Student: How does a minibinder grip a surface that mixes acidic and basic side chains with polar and greasy ones? Burying any of those charges means giving up water. The target is a DUF4892 domain-containing protein from Gammaproteobacteria.

Target sequence: MHLPTSAFLCFVLGASCAVAEALPPSAYFASMSEYVHLQEIDREAGKGVRDHLIPLGAIEKVRGVWAPRDRERLTGSLESVTWRVLDGYTSEEMVQELDDRLADNDGANLQFRCEARACGSSVQWANKIFGERLLYGTESSQRYRVYALEHDGASYRVLIYGSARSSDRQYLHAEALKITP

Starting binder, 70 residues: RRRRGRRSRRERRRQDLANLLEDMREFFEVARENPERAEGFIAQLQRMLADGDSPEVVSDFLFDAMLALQ

Folding the sequences together gives this model.
């Protein structure tokens, strides 16, 4: 007595399990640009990079050299966005907003975070890590998050950095590196 | 969930001053490592403070000075 198994496959037609897929990093950045308390002031997308530095630790000086305590160097396609924070909101609040959206993504895994003086030198974050003068702020204002994110078979690193120099100079910076296999 | 309350003018001024003092501390940590090169920057900082330059303007100068000293 044998059960026919080949005919069973015909009934699984067209049943698309529409699982809400996690968003790619660019969609999160676009949603932040639509927020009324943020002004996008710079954006670069589709930039090929080699050995792009991904901090996984605080920046410290060892033997005269400033570097993250831990790090990756990865190659891929980079998107970066810088926003100015408006209307008396703070860079910390905007980091938390983007962080909350990423944390809701099951494909996103936090790799490292630091805050304030635990991040290390704010000058070196602006200069050596991001190369963005606008990001110079006080050490106490620093908020950093880095995620590993999987989406549609692609691997990403997503970086979030907030800084403030004064009550009116509050900035959010984000990067997404789509890693080349 | 956080709701932002409006900060008073006095509270913002206090925060800006505290941030400036933090920037000055960071600058002097860097300056200590190369005091000869820092002399001109220290003199300029003193002039800017005496002239009553805003915390924002002084912080911009301190960032440039720290970058030049490193």
């Amino acid at each position: 007595m044998h059960l026919p198994t080949s005919a069973f496959l015909c009934f699984v037609l067209g049943a698309s399990c529409a699982v809400a897929e996690a968003l790619p990093p660019s969609a999160y950045f676009a949603s932040m640009s639509e927020y009324v308390h943020l002004q996008e002031i710079d954006r670069e997308a589709g930039k090929g990079v080699r050995d792009h530095l991904i901090p996984l630790g605080a920046i410290e000086k060892v033997r005269g050299v400033w570097a993250p305590r831990d790090r990756e160097r990865l190659t891929g396609s980079l998107e970066s966005v810088t926003w100015r924070v408006l209307d008396g909101y703070t860079s910390e609040e905007m980091v938390q907003e983007l962080d909350d959206r990423l944390a809701d993504n099951d494909g996103a895994n936090l790799q490292f975070r630091c805050e304030a003086r635990a991040c290390g030198s704010s000058v070196q974050w602006a200069n050596k890590i991001f190369g963005e003068r606008l990001l110079y702020g006080t050490e106490s204002s620093q908020r950093y998050r880095v995620y590993a994110l999987e989406h549609d078979g692609a691997s990403y690193r997503v970086l979030i950095y907030g800084s403030a120099r004064s009550s009116d100079r509050q900035y959010l910076h984000a990067e997404a590196l789509k890693i080349t296999p | 969930r956080r709701r932002r309350g409006r900060r008073s003018r006095r509270e913002r001024r206090r925060q800006d001053l505290a941030n400036l003092l933090e920037d000055m501390r960071e600058f002097f940590e860097v300056a200590r490592e190369n005091p000869e090169r820092a002399e001109g920057f220290i003199a300029q900082l003193q002039r800017m403070l005496a002239d009553g330059d805003s915390p924002e303007v002084v912080s911009d100068f301190l960032f440039d000075a720290m970058l030049a000293l490193q």

Tutor: It has to replace that water with suitable partners while matching the surface's shape. All structures and outcomes here are computed predictions, not measurements. Each mutant carries edits to the template, the best binder so far.

Student: How does the mutant with R4S and Q70N fare against the starting template?

Tutor: Worse, by prediction. Both edits shorten polar loop side chains, but neither design has a reliable pose, so contacts cannot explain the difference. The template stays.

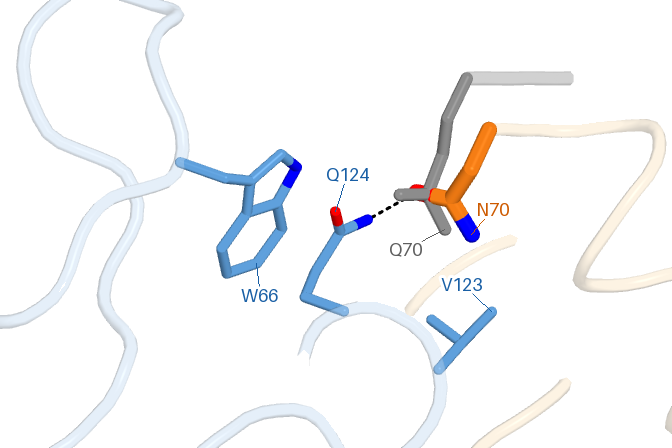
Q70N near target W66, V123 and Q124, with the old side chain gray, the new one orange and target residues blue. Dashes in these pictures mark polar contacts in a single prediction; the text goes by what most predictions agree on, which may be fewer bonds.

Student: What do R4F and L67W do to affinity?

Tutor: They raise predicted affinity greatly, and a credible pose appears. F4, in a loop, rests against target E93. W67, in the third helix, lies against target A126, N127, E132, R133 and Y136. Its broad indole plausibly suits this partly polar patch, though the edits share the credit. This becomes the template.

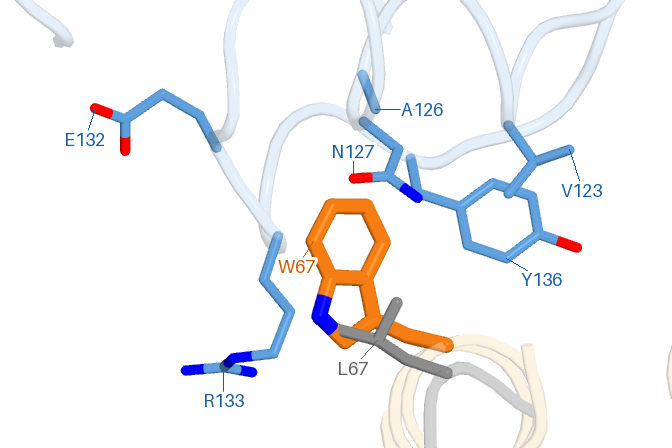
L67W among target V123, A126, N127, E132, R133 and Y136, with the old binder laid onto the new pose.

Student: Would V57D outcompete that template?

Tutor: Yes, it is predicted to. Valine, in the third helix, has no lasting target contact, whereas aspartate forms a salt bridge with target R169, the likely source of the gain. Binder E56 also comes up against target D168. V57D is carried forward.

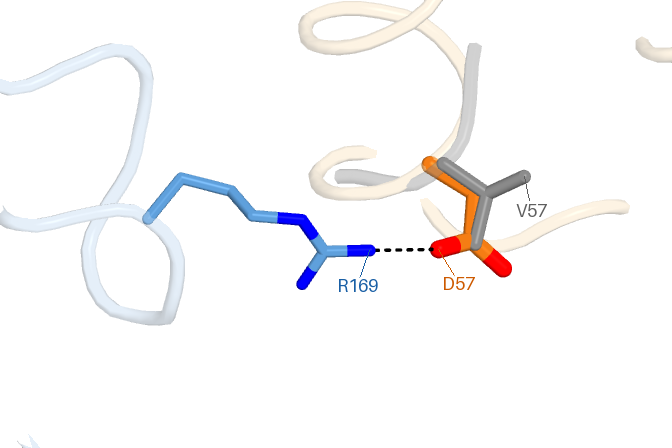
V57D beside target R169.

Student: How does the mutant with E56L and F63L fare?

Tutor: Far worse in the prediction, with no dependable pose. Both sit in the third helix, where E56 touches target S166 and D168, and F63 lies against target Y136, G137, T138 and R165. Leucine may fit poorly in place of that ring, but either edit could be responsible.

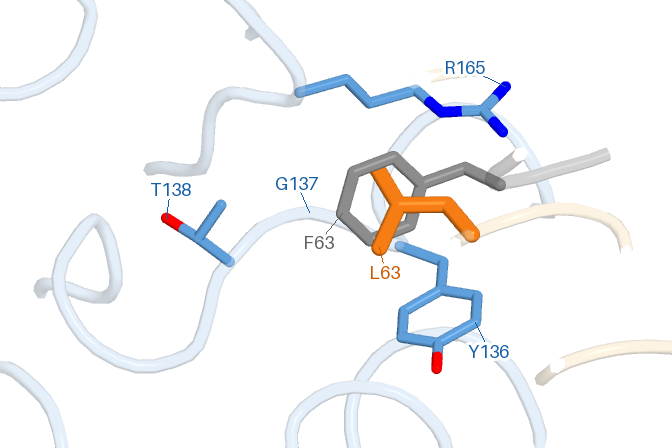
F63L with target Y136, G137, T138 and R165.

Student: What do F4R and W67F do to affinity?

Tutor: They cut predicted affinity sharply, and the pose becomes uncertain. The template's F4 covers target E93, M94 and E97, while W67 spans the patch around target R133. One ring disappears and the other shrinks, so we cannot apportion the loss.

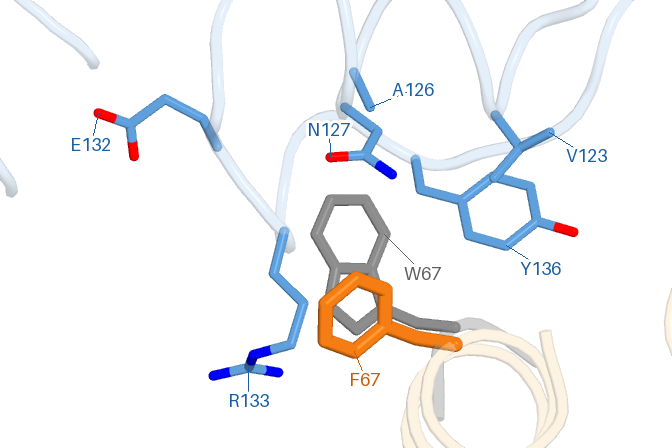
W67F near target V123, A126, N127, E132, R133 and Y136, with the mutant laid onto the earlier pose.

Student: Would M66F outcompete the template?

Tutor: No, it is predicted to lose. Both side chains touch target Y136 from the third helix. The mutant even adds contacts, binder R6 with target G88 and binder S59 with the backbone of target R165, so the contacts leave the loss unexplained.

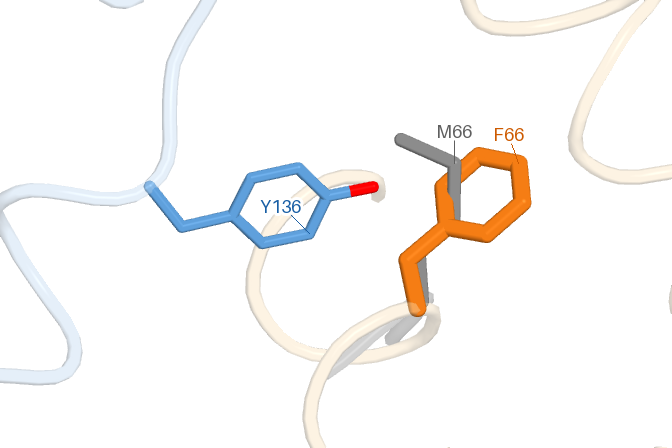
M66F beside target Y136.

Student: How does R2Q with F63L fare?

Tutor: It is predicted to fare far worse, with no trustworthy pose. R2, in a loop, only grazes target E93, so suspicion falls on losing F63's broad contact again, although F63L is not isolated.

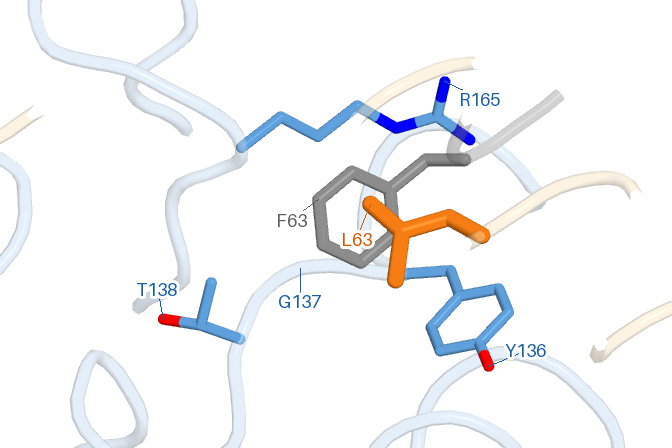
F63L near target Y136, G137, T138 and R165.

Student: What does W67Q do to affinity?

Tutor: It greatly reduces predicted affinity. Glutamine hydrogen-bonds to target N127 but gives up the rest of tryptophan's patch. The binder shifts, bringing its N19 and E22 onto target T138 and breaking the bridge from its D57 to target R169. The indole seems to hold the whole helix in position.

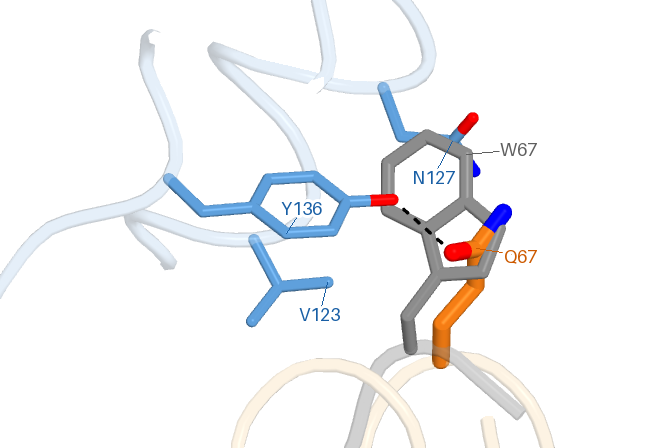
W67Q with target V123, N127 and Y136, the old binder laid onto the new pose.

Student: Would F63H outcompete the template?

Tutor: Probably not; the prediction has them evenly matched. Histidine keeps target Y136, G137 and R165 but loses T138. Binder E26 and Q70 gain hydrogen bonds to target Y136, while Q70 leaves target V123. A flat ring may matter more here than greasiness. The template keeps F63.

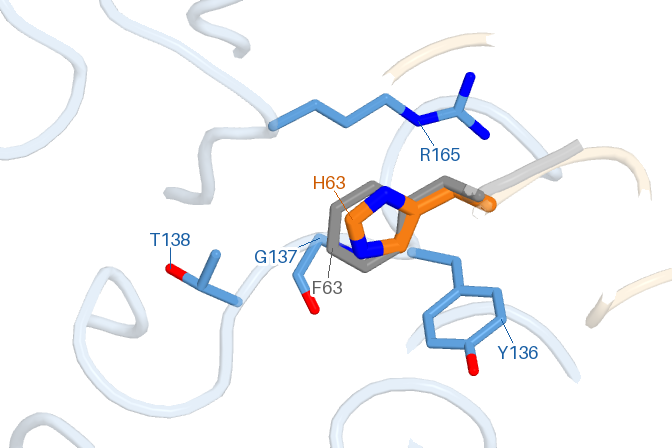
F63H with target Y136, G137, T138 and R165.

Student: How does E56A with F63V fare?

Tutor: Far worse by prediction, without a reliable pose. Alanine trims the side chain facing target S166 and D168, and short, branched valine probably cannot cover the surface around target G137 as a ring does. The two effects are entangled.

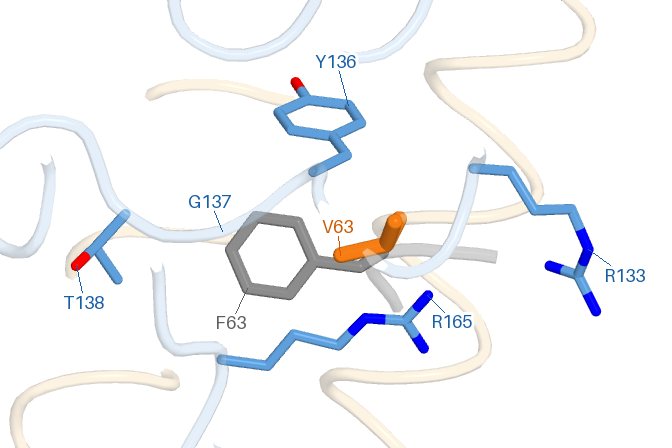
F63V near target R133, Y136, G137, T138 and R165.

Student: What do D57G and S59L do to affinity?

Tutor: Predicted affinity falls a long way. Serine only brushes target R165, and leucine presses against both R165 and S166, but glycine forfeits the bridge to target R169. Binder F4 and E56 lose contacts too. The missing charge, glycine's tendency to loosen helices and leucine's bulk could each contribute.

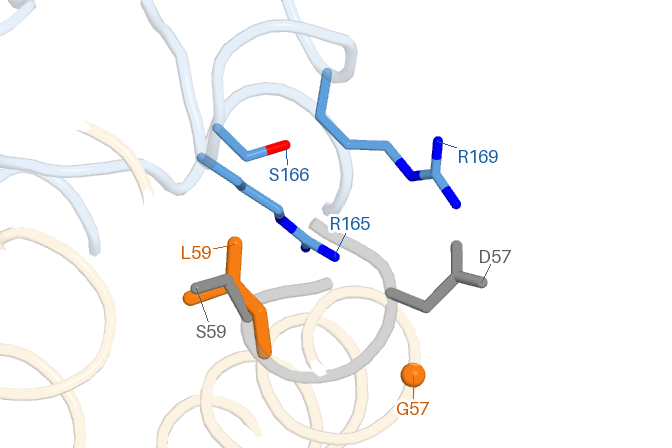
S59L and D57G with target R165, S166 and R169.

Student: Would F4L with M66I outcompete the template?

Tutor: No, it is expected to lose heavily. Leucine keeps target E93 but loses M94 and E97, while isoleucine touches target V123 as well as Y136. Binder E56 replaces D57 as the partner of target R169, and binder R25 nears the like-charged target R117. Either edit might drive this rearrangement.

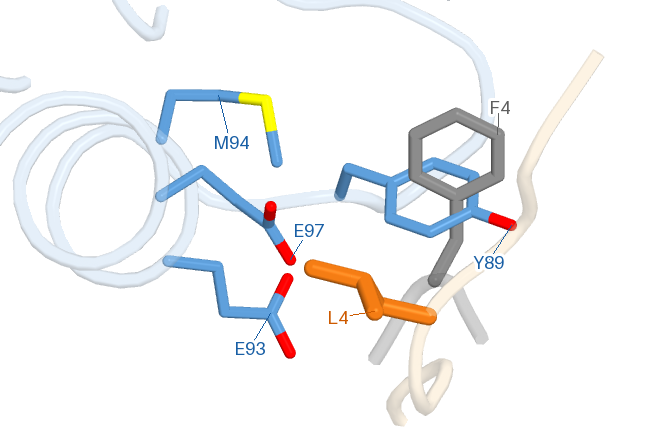
F4L with target Y89, E93, M94 and E97, the old binder laid onto the new pose.

Student: How does D16F with F63M fare?

Tutor: Far worse in the prediction, with no convincing pose. D16, in the first helix, hydrogen-bonds to the side chain and backbone of target S167, which phenylalanine cannot do. Methionine also removes the ring at 63, and either loss might suffice.

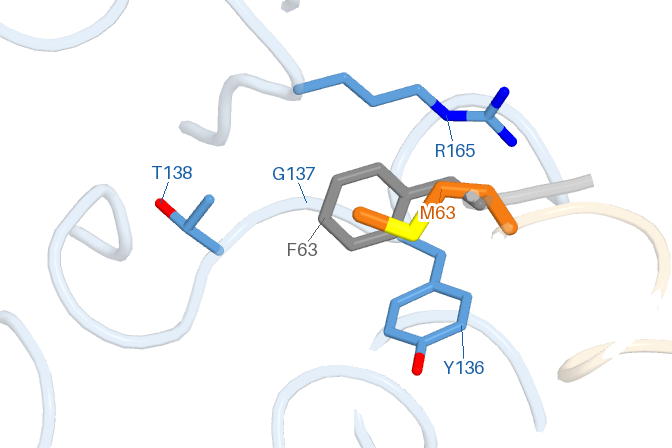
F63M near target Y136, G137, T138 and R165.

Student: What does W67L do to affinity?

Tutor: It lowers predicted affinity steeply. Leucine reaches only target V123 and N127, the pose slides, and binder D57 again loses target R169. Since glutamine also falls short, tryptophan's size and flat shape seem to matter beyond hydrophobicity alone.

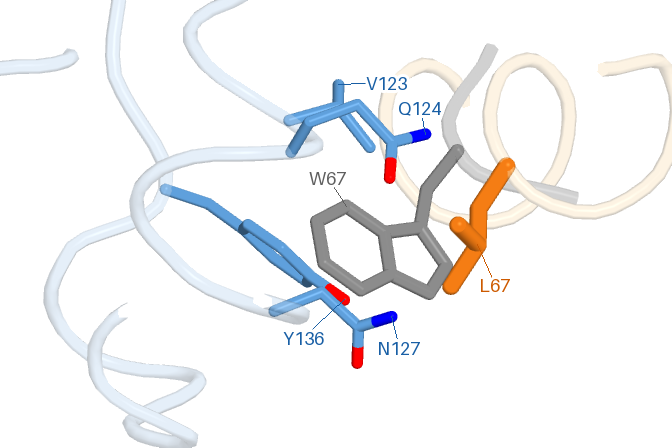
W67L with target V123, Q124, N127 and Y136, the old binder laid onto the new pose.

Student: Would E56S outcompete the template?

Tutor: Yes, the prediction favors it. Glutamate sits close to target D168, acid against acid. Serine removes that likely repulsion and hydrogen-bonds to target S166. Leucine and alanine remove the charge too, but they cannot make that bond and come with edits to F63. E56S joins the template.

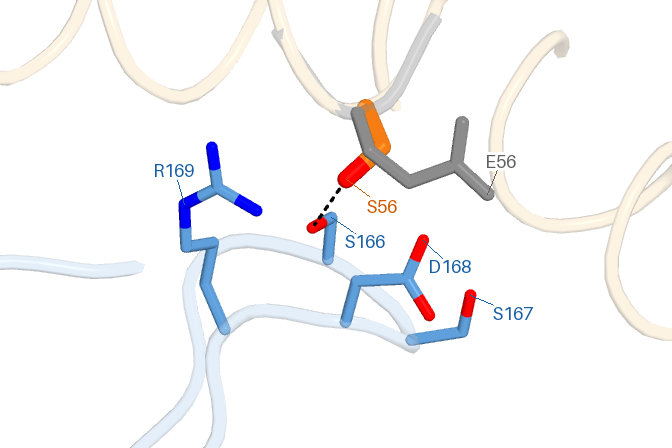
E56S with target S166, S167, D168 and R169.

Student: How does R6P fare?

Tutor: About equally, by prediction. In this loop, arginine skims target D87 and Y89, while proline rests on target G88 and Y89. Neither appears to add much over the other, so R6 stays.

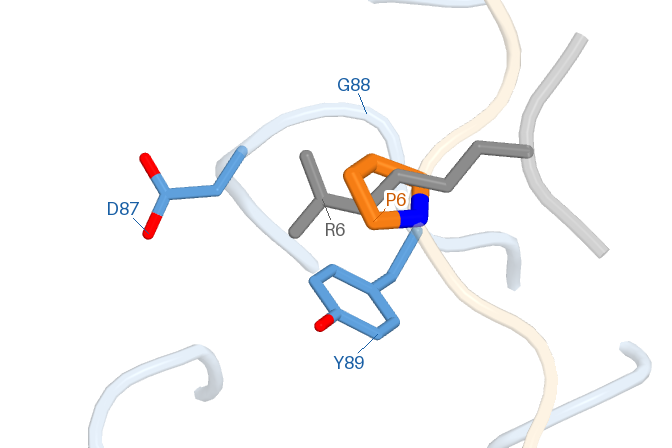
R6P with target D87, G88 and Y89.

Student: Which design is best overall?

Tutor: The one carrying R4F, E56S, V57D and L67W. It is predicted to fare far better than the start, with a confidently modelled interface.

Final binder: RRRFGRRSRRERRRQDLANLLEDMREFFEVARENPERAEGFIAQLQRMLADGDSPSDVSDFLFDAMWALQ

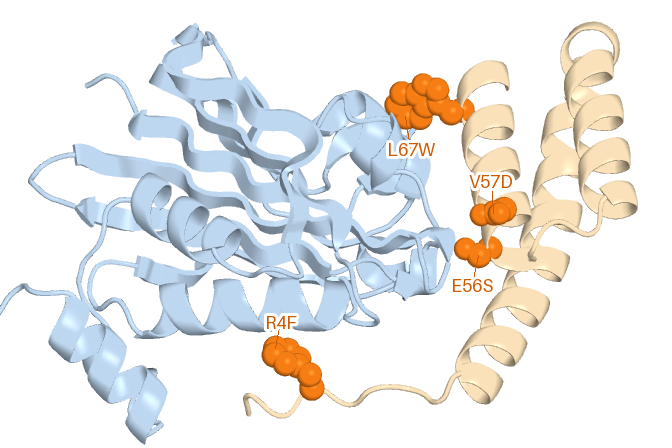
The final complex, with the target pale blue, the binder pale orange and side chains that differ from the start as orange spheres.

Student: So what does this target want from a binder?

Tutor: The predictions favor a helix presenting both rings and acids. Tryptophan at 67 has the strongest support, covering target A126, N127, R133 and Y136. Position 63 appears to want a flat ring, phenylalanine or histidine, although its non-aromatic replacements all come with second edits. At 66, methionine is preferred to phenylalanine against target Y136.

Aspartate at 57 pairs with target R169, and serine at 56 bonds to target S166. In the final model, binder D60 bridges to target R165 and R169, and binder D64 to target R133 and R165, though neither is tested by an edit. Outside that helix, binder D16 bonds to target S167, and binder F4 lies on target Y89, E93 and M94; neither is edited alone.

The predictions argue against shrinking the rings, dropping the acid that faces target R169, or placing an acid beside target D168.